Binding a bacterial copper-binding protein: variants of a minibinder

The target is a copper-binding protein from Pseudomonadota. Its binding site consists largely of loops, with helical and strand segments alongside, and the minibinder meets it with helices 1 and 3.

Target sequence: MNRRQTLLALALMPLMANAAGNHGGGHQETTGTAGDPAQVDRTIEVTMSDRMRFDPARIDVKAGQTIRFAVKNTGQQPHEMVIGSLDKLKEHAEKMRRNPGMKHEEPNMLRLDGGETGEVIWHFASPGEVDFACLIPGHLEAGMKGTIDVQPAP

Starting binder sequence: MSEAEEAIERNQKILNFFTEEAKENGLSEQFEEDVKSMQAFLDSYKKDVEEGGKKSEKELKKGEKKLFKMMQNLEKAVEEAVEEKNEREKRKQ

In silico complex, binder last:
């Protein structure tokens, strides 16, 4: 990479975090990062259904843990599990609403057609609340969301 | 709130969402009859739920399944139409 790309990467990390990175799409470091599959501490089963619900909708984890979310779509419609902050998820859902063909392939998201299974492996460094939602148009608005309570490490 | 009442509320919110999405994309006319039909079925289902005892639980679940399928079809049609519009707009740039 030449100087321009290095400056963009550095500017993107600190300056974009102040204006766009804290607000931008994809995943954010305060809501976690992609997890190392070799370092999984727990596996948590999550189902998505055509009732527009996650089960469980509230999940407790500990700071420092890497979680494998083993996700199954038990419905007939496609559903997503997208991890992030509620504000960012709502902004992304609004972008999807205005551009329904827009596709995101990020480590914090998993889209499953009906009957499919998959996984999201996520690392939670900081205590706090992390949200997740289905960003298929209309599903978040119908209530398809949940929370992850990241508790302080013992 | 009962499962039937939750289904009514959920489907009304989804119908409102796709009505607005079609409007925002200049597709209101294309989906006007679909939206009207969907709203009419939802209103009829709501009446069936409110008139408890006239319809069996099995009949109400059958109605809920039809509501689900109609909404799924509307969602697909609106999403496809918006995607096609966005692709046409992207090519004009």

The site includes target residues D50 to R53, Q77 and P78, M96 to G101, and most of I136 to A142. All structures and outcomes here are computed predictions, and none has been tested experimentally. Every mutation is in the binder, and each variant is compared with the parent sequence, meaning the best design up to that point.

1. E83, on binder helix 3, only grazes target G101. What is the effect of E83D on binding? Prediction: Neutral. D83 keeps the charge on a shorter side chain and brushes target P100 instead. Trading one marginal contact for another probably matters little, and the parent sequence stays.

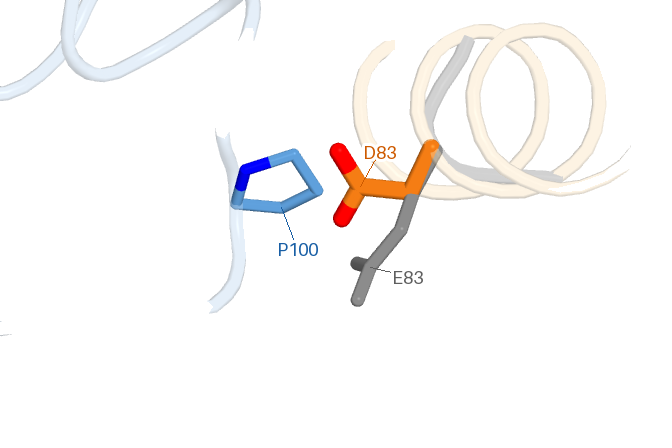
E83D near target P100, with the old binder laid onto the new pose, the old side chain gray, the new one orange and target residues blue. Here and below, any dashes link polar atoms that lie close in one sampled model; some don't hold up in repeat predictions, and the text doesn't count them.

2. F18, on binder helix 1, rests against target P137. Is F18M worth synthesizing if the goal is tighter binding? Prediction: No, it probably binds far worse. The variant has no reliable bound arrangement and is dropped. Aromatic rings stack well on proline, and a flexible methionine may fail to replace that contact or to support the binder's own fold.

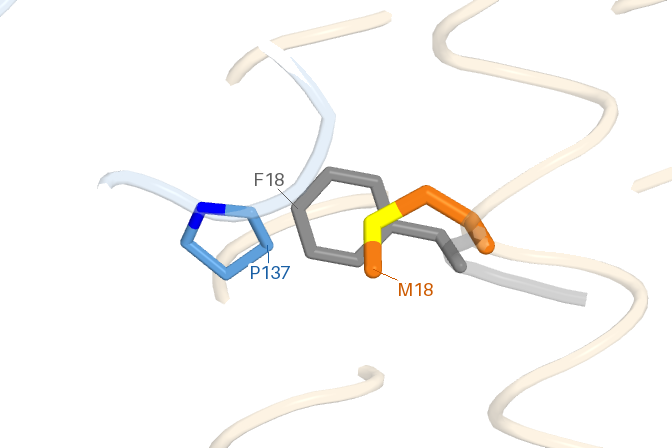
F18M and target P137.

3. F17, also on helix 1, lies against target R97, P137, G138 and E141. Is F17H bad news for binding? Prediction: Yes, binding suffers badly. The binder can no longer be placed with confidence, so F17 stays. The smaller, more polar histidine ring presumably makes a poor cover for a surface of proline, glycine and the carbon stems of charged residues.

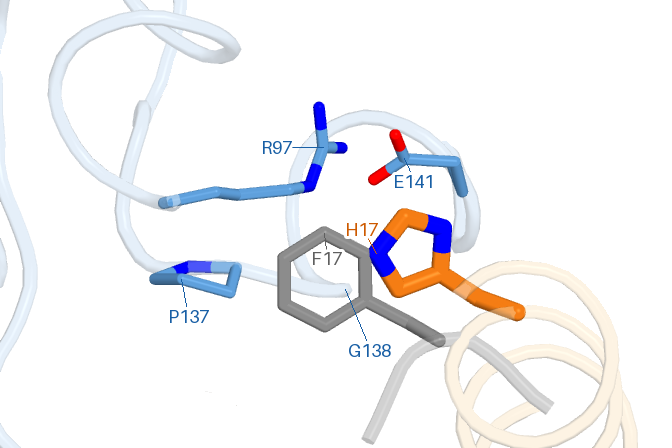
F17H among target R97, P137, G138 and E141.

4. E79, on binder helix 3, touches target P137. If E79I is introduced, does binding go down? Prediction: No, it holds steady. I79 meets target P100 instead, while binder R10 changes hydrogen-bond partners and binder E6 gains a salt bridge to target R53. Exchanging one proline contact for another seems to bring no net benefit, and the mutation is not kept.

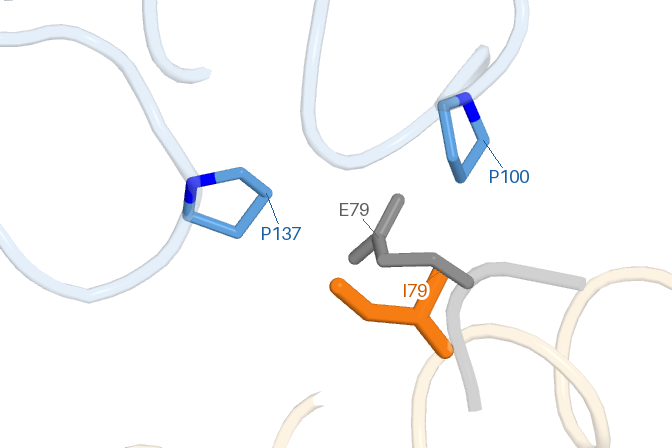
E79I with target P100 and P137.

5. Q72, on binder helix 3, sits against target Q77. Does the Q72Y variant hold onto the target as well as before? Prediction: Yes, and far better. Y72 reaches both Q77 and P78 of the target, plausibly because its broad ring can cover a proline as well as the glutamine. Elsewhere, binder E3 gains a salt bridge to target R53, and binder R10 moves its hydrogen bond from the backbone of target R51 to that of M52. This variant becomes the parent sequence.

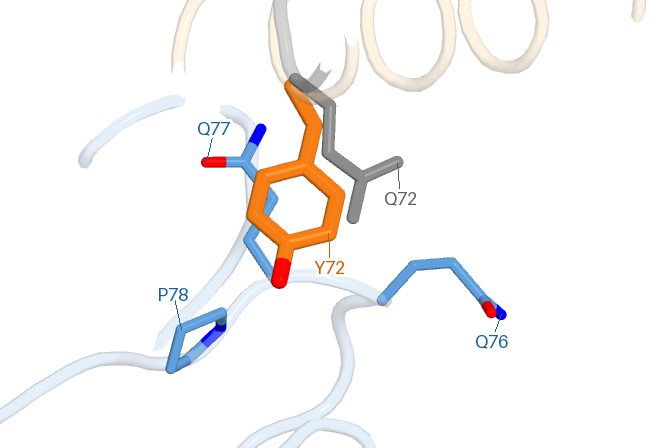
Q72Y beside target Q76, Q77 and P78.

6. Binder F17 still covers target R97, P137, G138 and E141. Does F17W raise, lower or preserve binding? Prediction: It lowers it sharply. W17 touches the same residues, so the contacts alone do not explain the loss. The larger ring may fit awkwardly in a space that suits phenylalanine, which is retained.

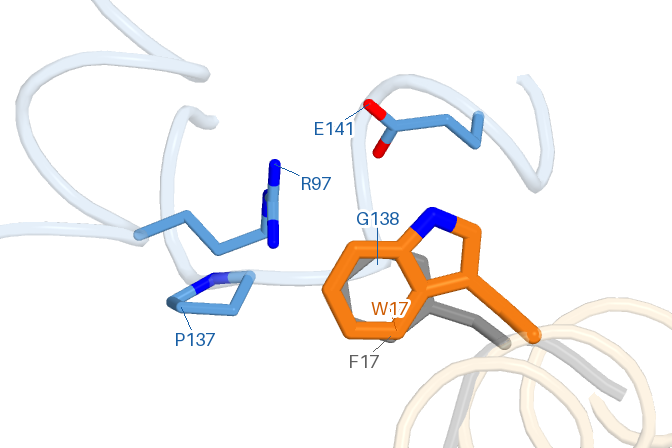
F17W with target R97, P137, G138 and E141.

7. On binder helix 1, N11 just reaches target D50, while F17 occupies the patch around target P137 and G138. What is the effect of N11K with F17K? Prediction: Strongly negative. No dependable complex emerges, and both mutations are dropped. Putting a charge where the ring sat is the likelier cause, given the other F17 variants, but N11K is not tested alone.

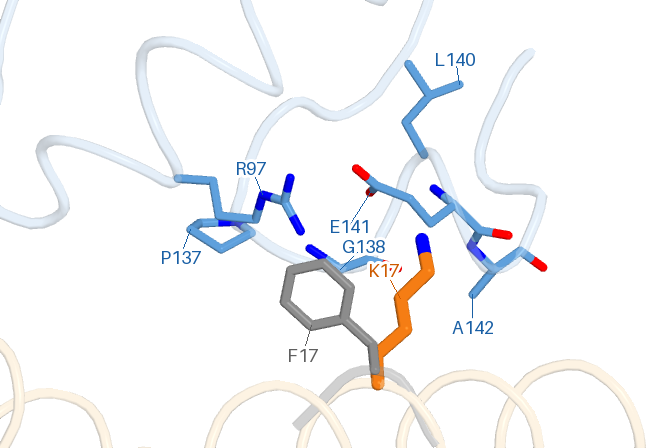
F17K, with the variant laid onto the earlier design's pose, near target R97, P137, G138 and E141.

8. R10, on binder helix 1, hydrogen-bonds to the backbone of target M52 and G143 and leans on M52 and A142. Is R10L worth making for tighter binding? Prediction: Probably not; binding looks unchanged. L10 rests on target R51, and binder E3 exchanges its salt bridges for a backbone hydrogen bond with that residue. The arginine's hydrogen bonds appear to be worth little overall, though the parent sequence keeps R10.

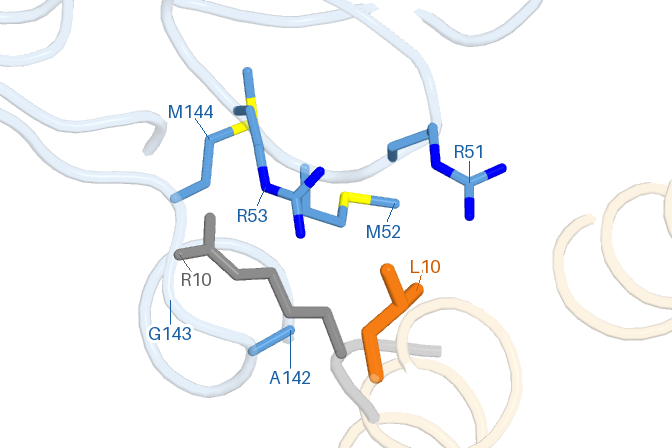
R10L with target R51, M52, A142 and G143.

9. On binder helix 3, Y72 covers target Q77 and P78, and E75 lightly brushes target Q77, P137 and H139. Is Y72R with E75P bad news for binding? Prediction: Yes, binding suffers severely. The variant has no trustworthy placement and is set aside. Arginine removes the aromatic ring, and proline tends to break a helix, so either or both could be responsible.

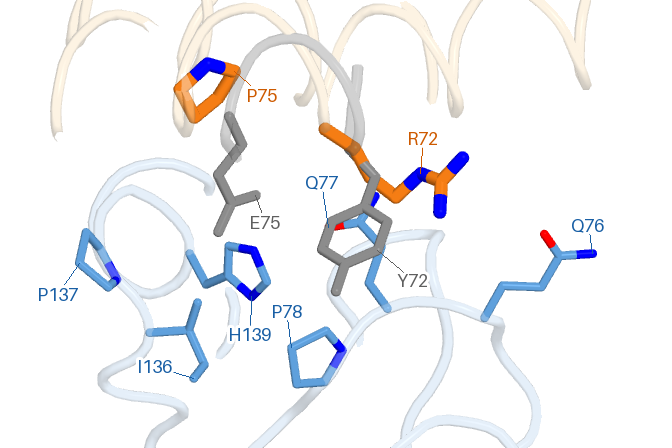
Y72R and E75P near target Q77, P78, P137 and H139.

10. I14, on binder helix 1, contacts target M52 and A142. Does binding go down with I14L? Prediction: No, it goes up. L14 keeps those partners and adds target G138 and H139, while binder F68 now reaches target M52. Leucine is the same size as isoleucine but branches farther from the backbone, which may suit both this largely nonpolar surface and the helix. I14L joins the parent sequence.

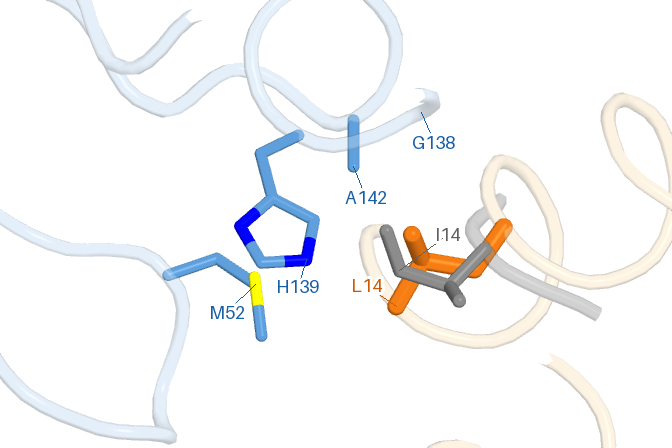
I14L among target M52, G138, H139 and A142.

11. E21, on binder helix 1, skims target R97, and E64, on helix 3, forms a salt bridge with target R51. Does a variant with E21H and E64D hold on as well as before? Prediction: Yes, just as well. H21 settles against R97, but the shorter D64 has no lasting target contact, and binder F18 leaves target P137. Gains and losses may cancel, or each may be small. Neither mutation is carried forward.

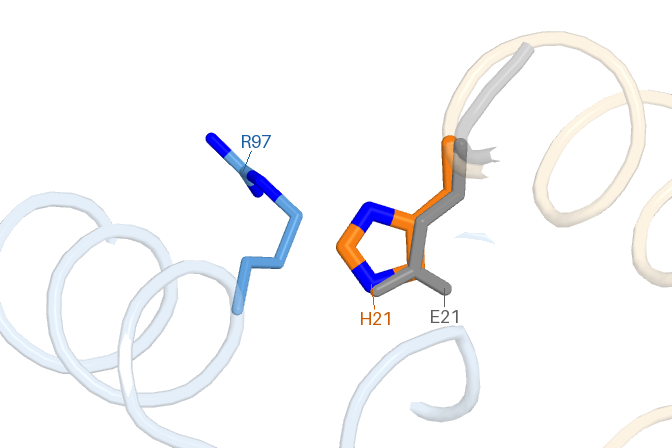
E21H beside target R97.

12. Binder R10 touches target M52 and hydrogen-bonds to the target backbone at M52 and G143. Does R10A raise, lower or preserve binding? Prediction: It raises it. A10 still touches M52, and the salt bridge to target R53 passes from binder E6 to E9. Since leucine also removes the charge without a predicted gain, small size probably matters: alanine may let the helix sit more comfortably here. R10A is carried forward.

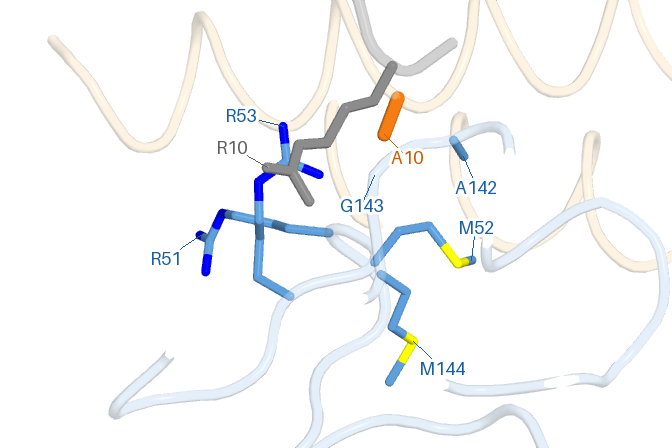
R10A with target R51, M52, R53 and G143.

13. Binder E21 now lies against target R97 and forms a salt bridge with it, while binder E79 touches target P137. What is the effect of E21V with E79M? Prediction: Positive. V21 stays against R97 without the charge pair, M79 spans target R97, P100 and P137, and binder E83 gains a hydrogen bond to the backbone of target G101. Methionine's reach may let it join both prolines where isoleucine meets only one, but neither mutation can be credited alone. Both enter the parent sequence.

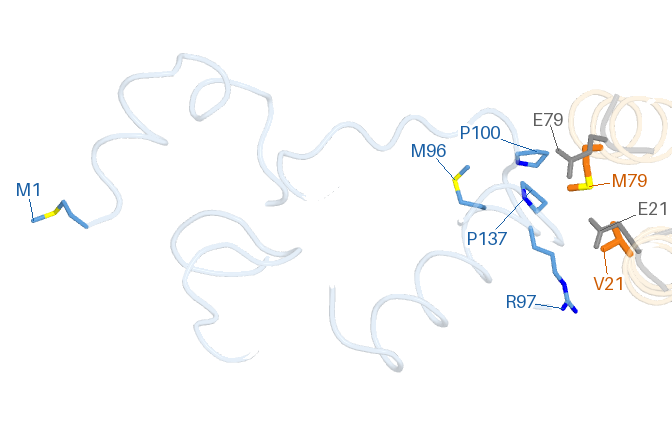
E79M and E21V with target M96, R97, P100 and P137.

14. E24, on binder helix 1, makes a salt bridge with target R97. Is E24S worth synthesizing for tighter binding? Prediction: Probably not; binding looks the same. S24 scarcely reaches R97, and binder E83 loses its hydrogen bond to target G101. Competition from water may make these polar contacts cheap to lose. The parent sequence is unchanged.

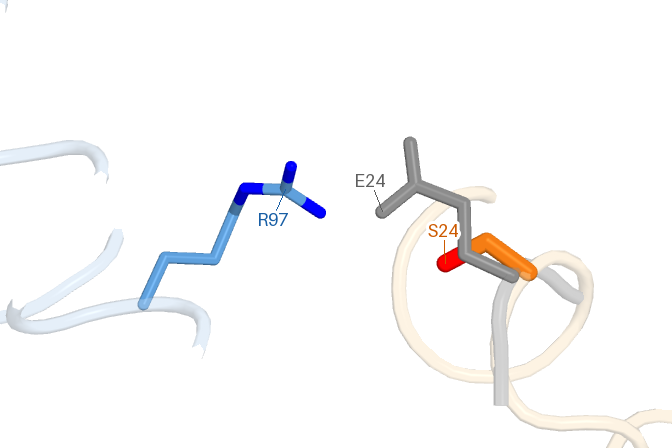
E24S and target R97.

15. Binder E83 rests on target P100 and G101 and hydrogen-bonds to the G101 backbone. Is E83K bad news for binding? Prediction: No, it is neutral news. K83 keeps only the P100 contact and is not adopted. Together with E83D, this suggests that neither length nor the sign of the charge matters much here.

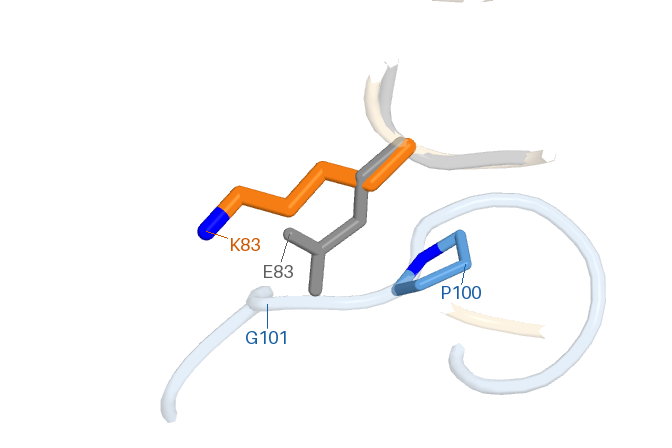
E83K beside target P100 and G101.

16. K13, on binder helix 1, leans on target A142. If K13R is introduced, does binding drop? Prediction: No, it stays level. R13 makes the same contact, probably because either side chain offers a carbon stem to the alanine's methyl group. K13 remains.

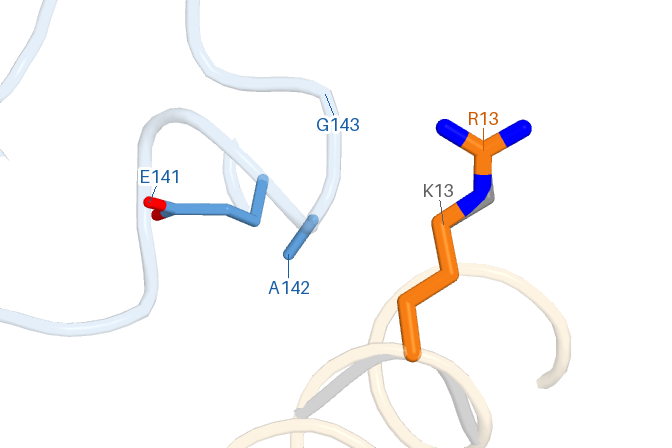
K13R near target E141, A142 and G143.

17. Binder F17 covers target R97, P137, G138 and E141, and F68, on binder helix 3, lies against target D50 and R51. Does a variant with F17V and F68L hold on as well as before? Prediction: No, it holds on less well. V17 retains only G138 and E141, L68 retains only D50, and binder E9 loses its salt bridge to target R53. Both smaller side chains cover less of the target, which likely explains the loss, although their shares cannot be separated. The variant is dropped.

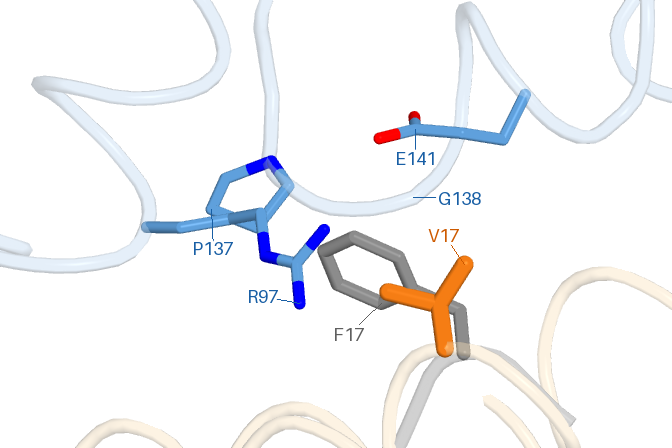
F17V with target R97, P137, G138 and E141.

The best design overall is variant 13, which carries R10A, I14L, E21V, Q72Y and E79M. It is predicted to bind far better than the starting design, and its interface is modelled with confidence.

Final binder sequence: MSEAEEAIEANQKLLNFFTEVAKENGLSEQFEEDVKSMQAFLDSYKKDVEEGGKKSEKELKKGEKKLFKMMYNLEKAVMEAVEEKNEREKRKQ

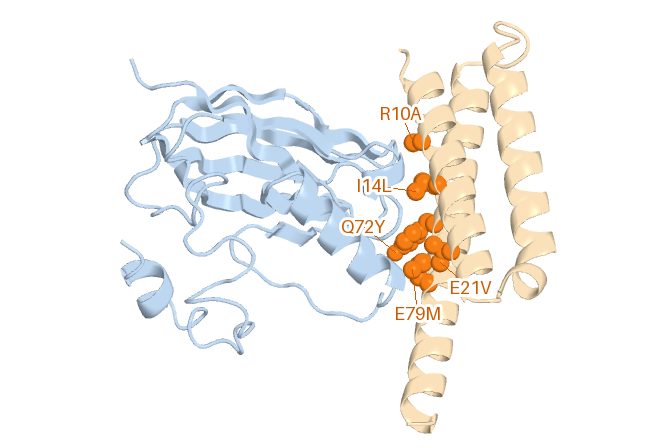
The whole final complex, with the target pale blue, the binder pale orange and the side chains that differ from the start as orange spheres.

The predictions favor closely fitted nonpolar and aromatic side chains against this target's proline-bearing loops. On binder helix 1, that means a small alanine at 10 beside target M52, leucine at 14 between target M52 and A142, and phenylalanine at 17 over target P137 and G138. Phenylalanine is also preferred to methionine at binder position 18, even though its target contact does not persist in the final model. On helix 3, the predictions favor tyrosine at 72 against target Q77 and P78, the largest single gain. Methionine at binder position 79 and valine at 21 are favored as a pair around target R97 and the nearby prolines.

Polar contacts appear more negotiable, since binder positions 24 and 83 can give up a salt bridge or hydrogen bond with little predicted change. The predictions argue against replacing binder F17, whether with something larger, smaller or more polar, and against losing the ring at 72 while putting a proline into helix 3.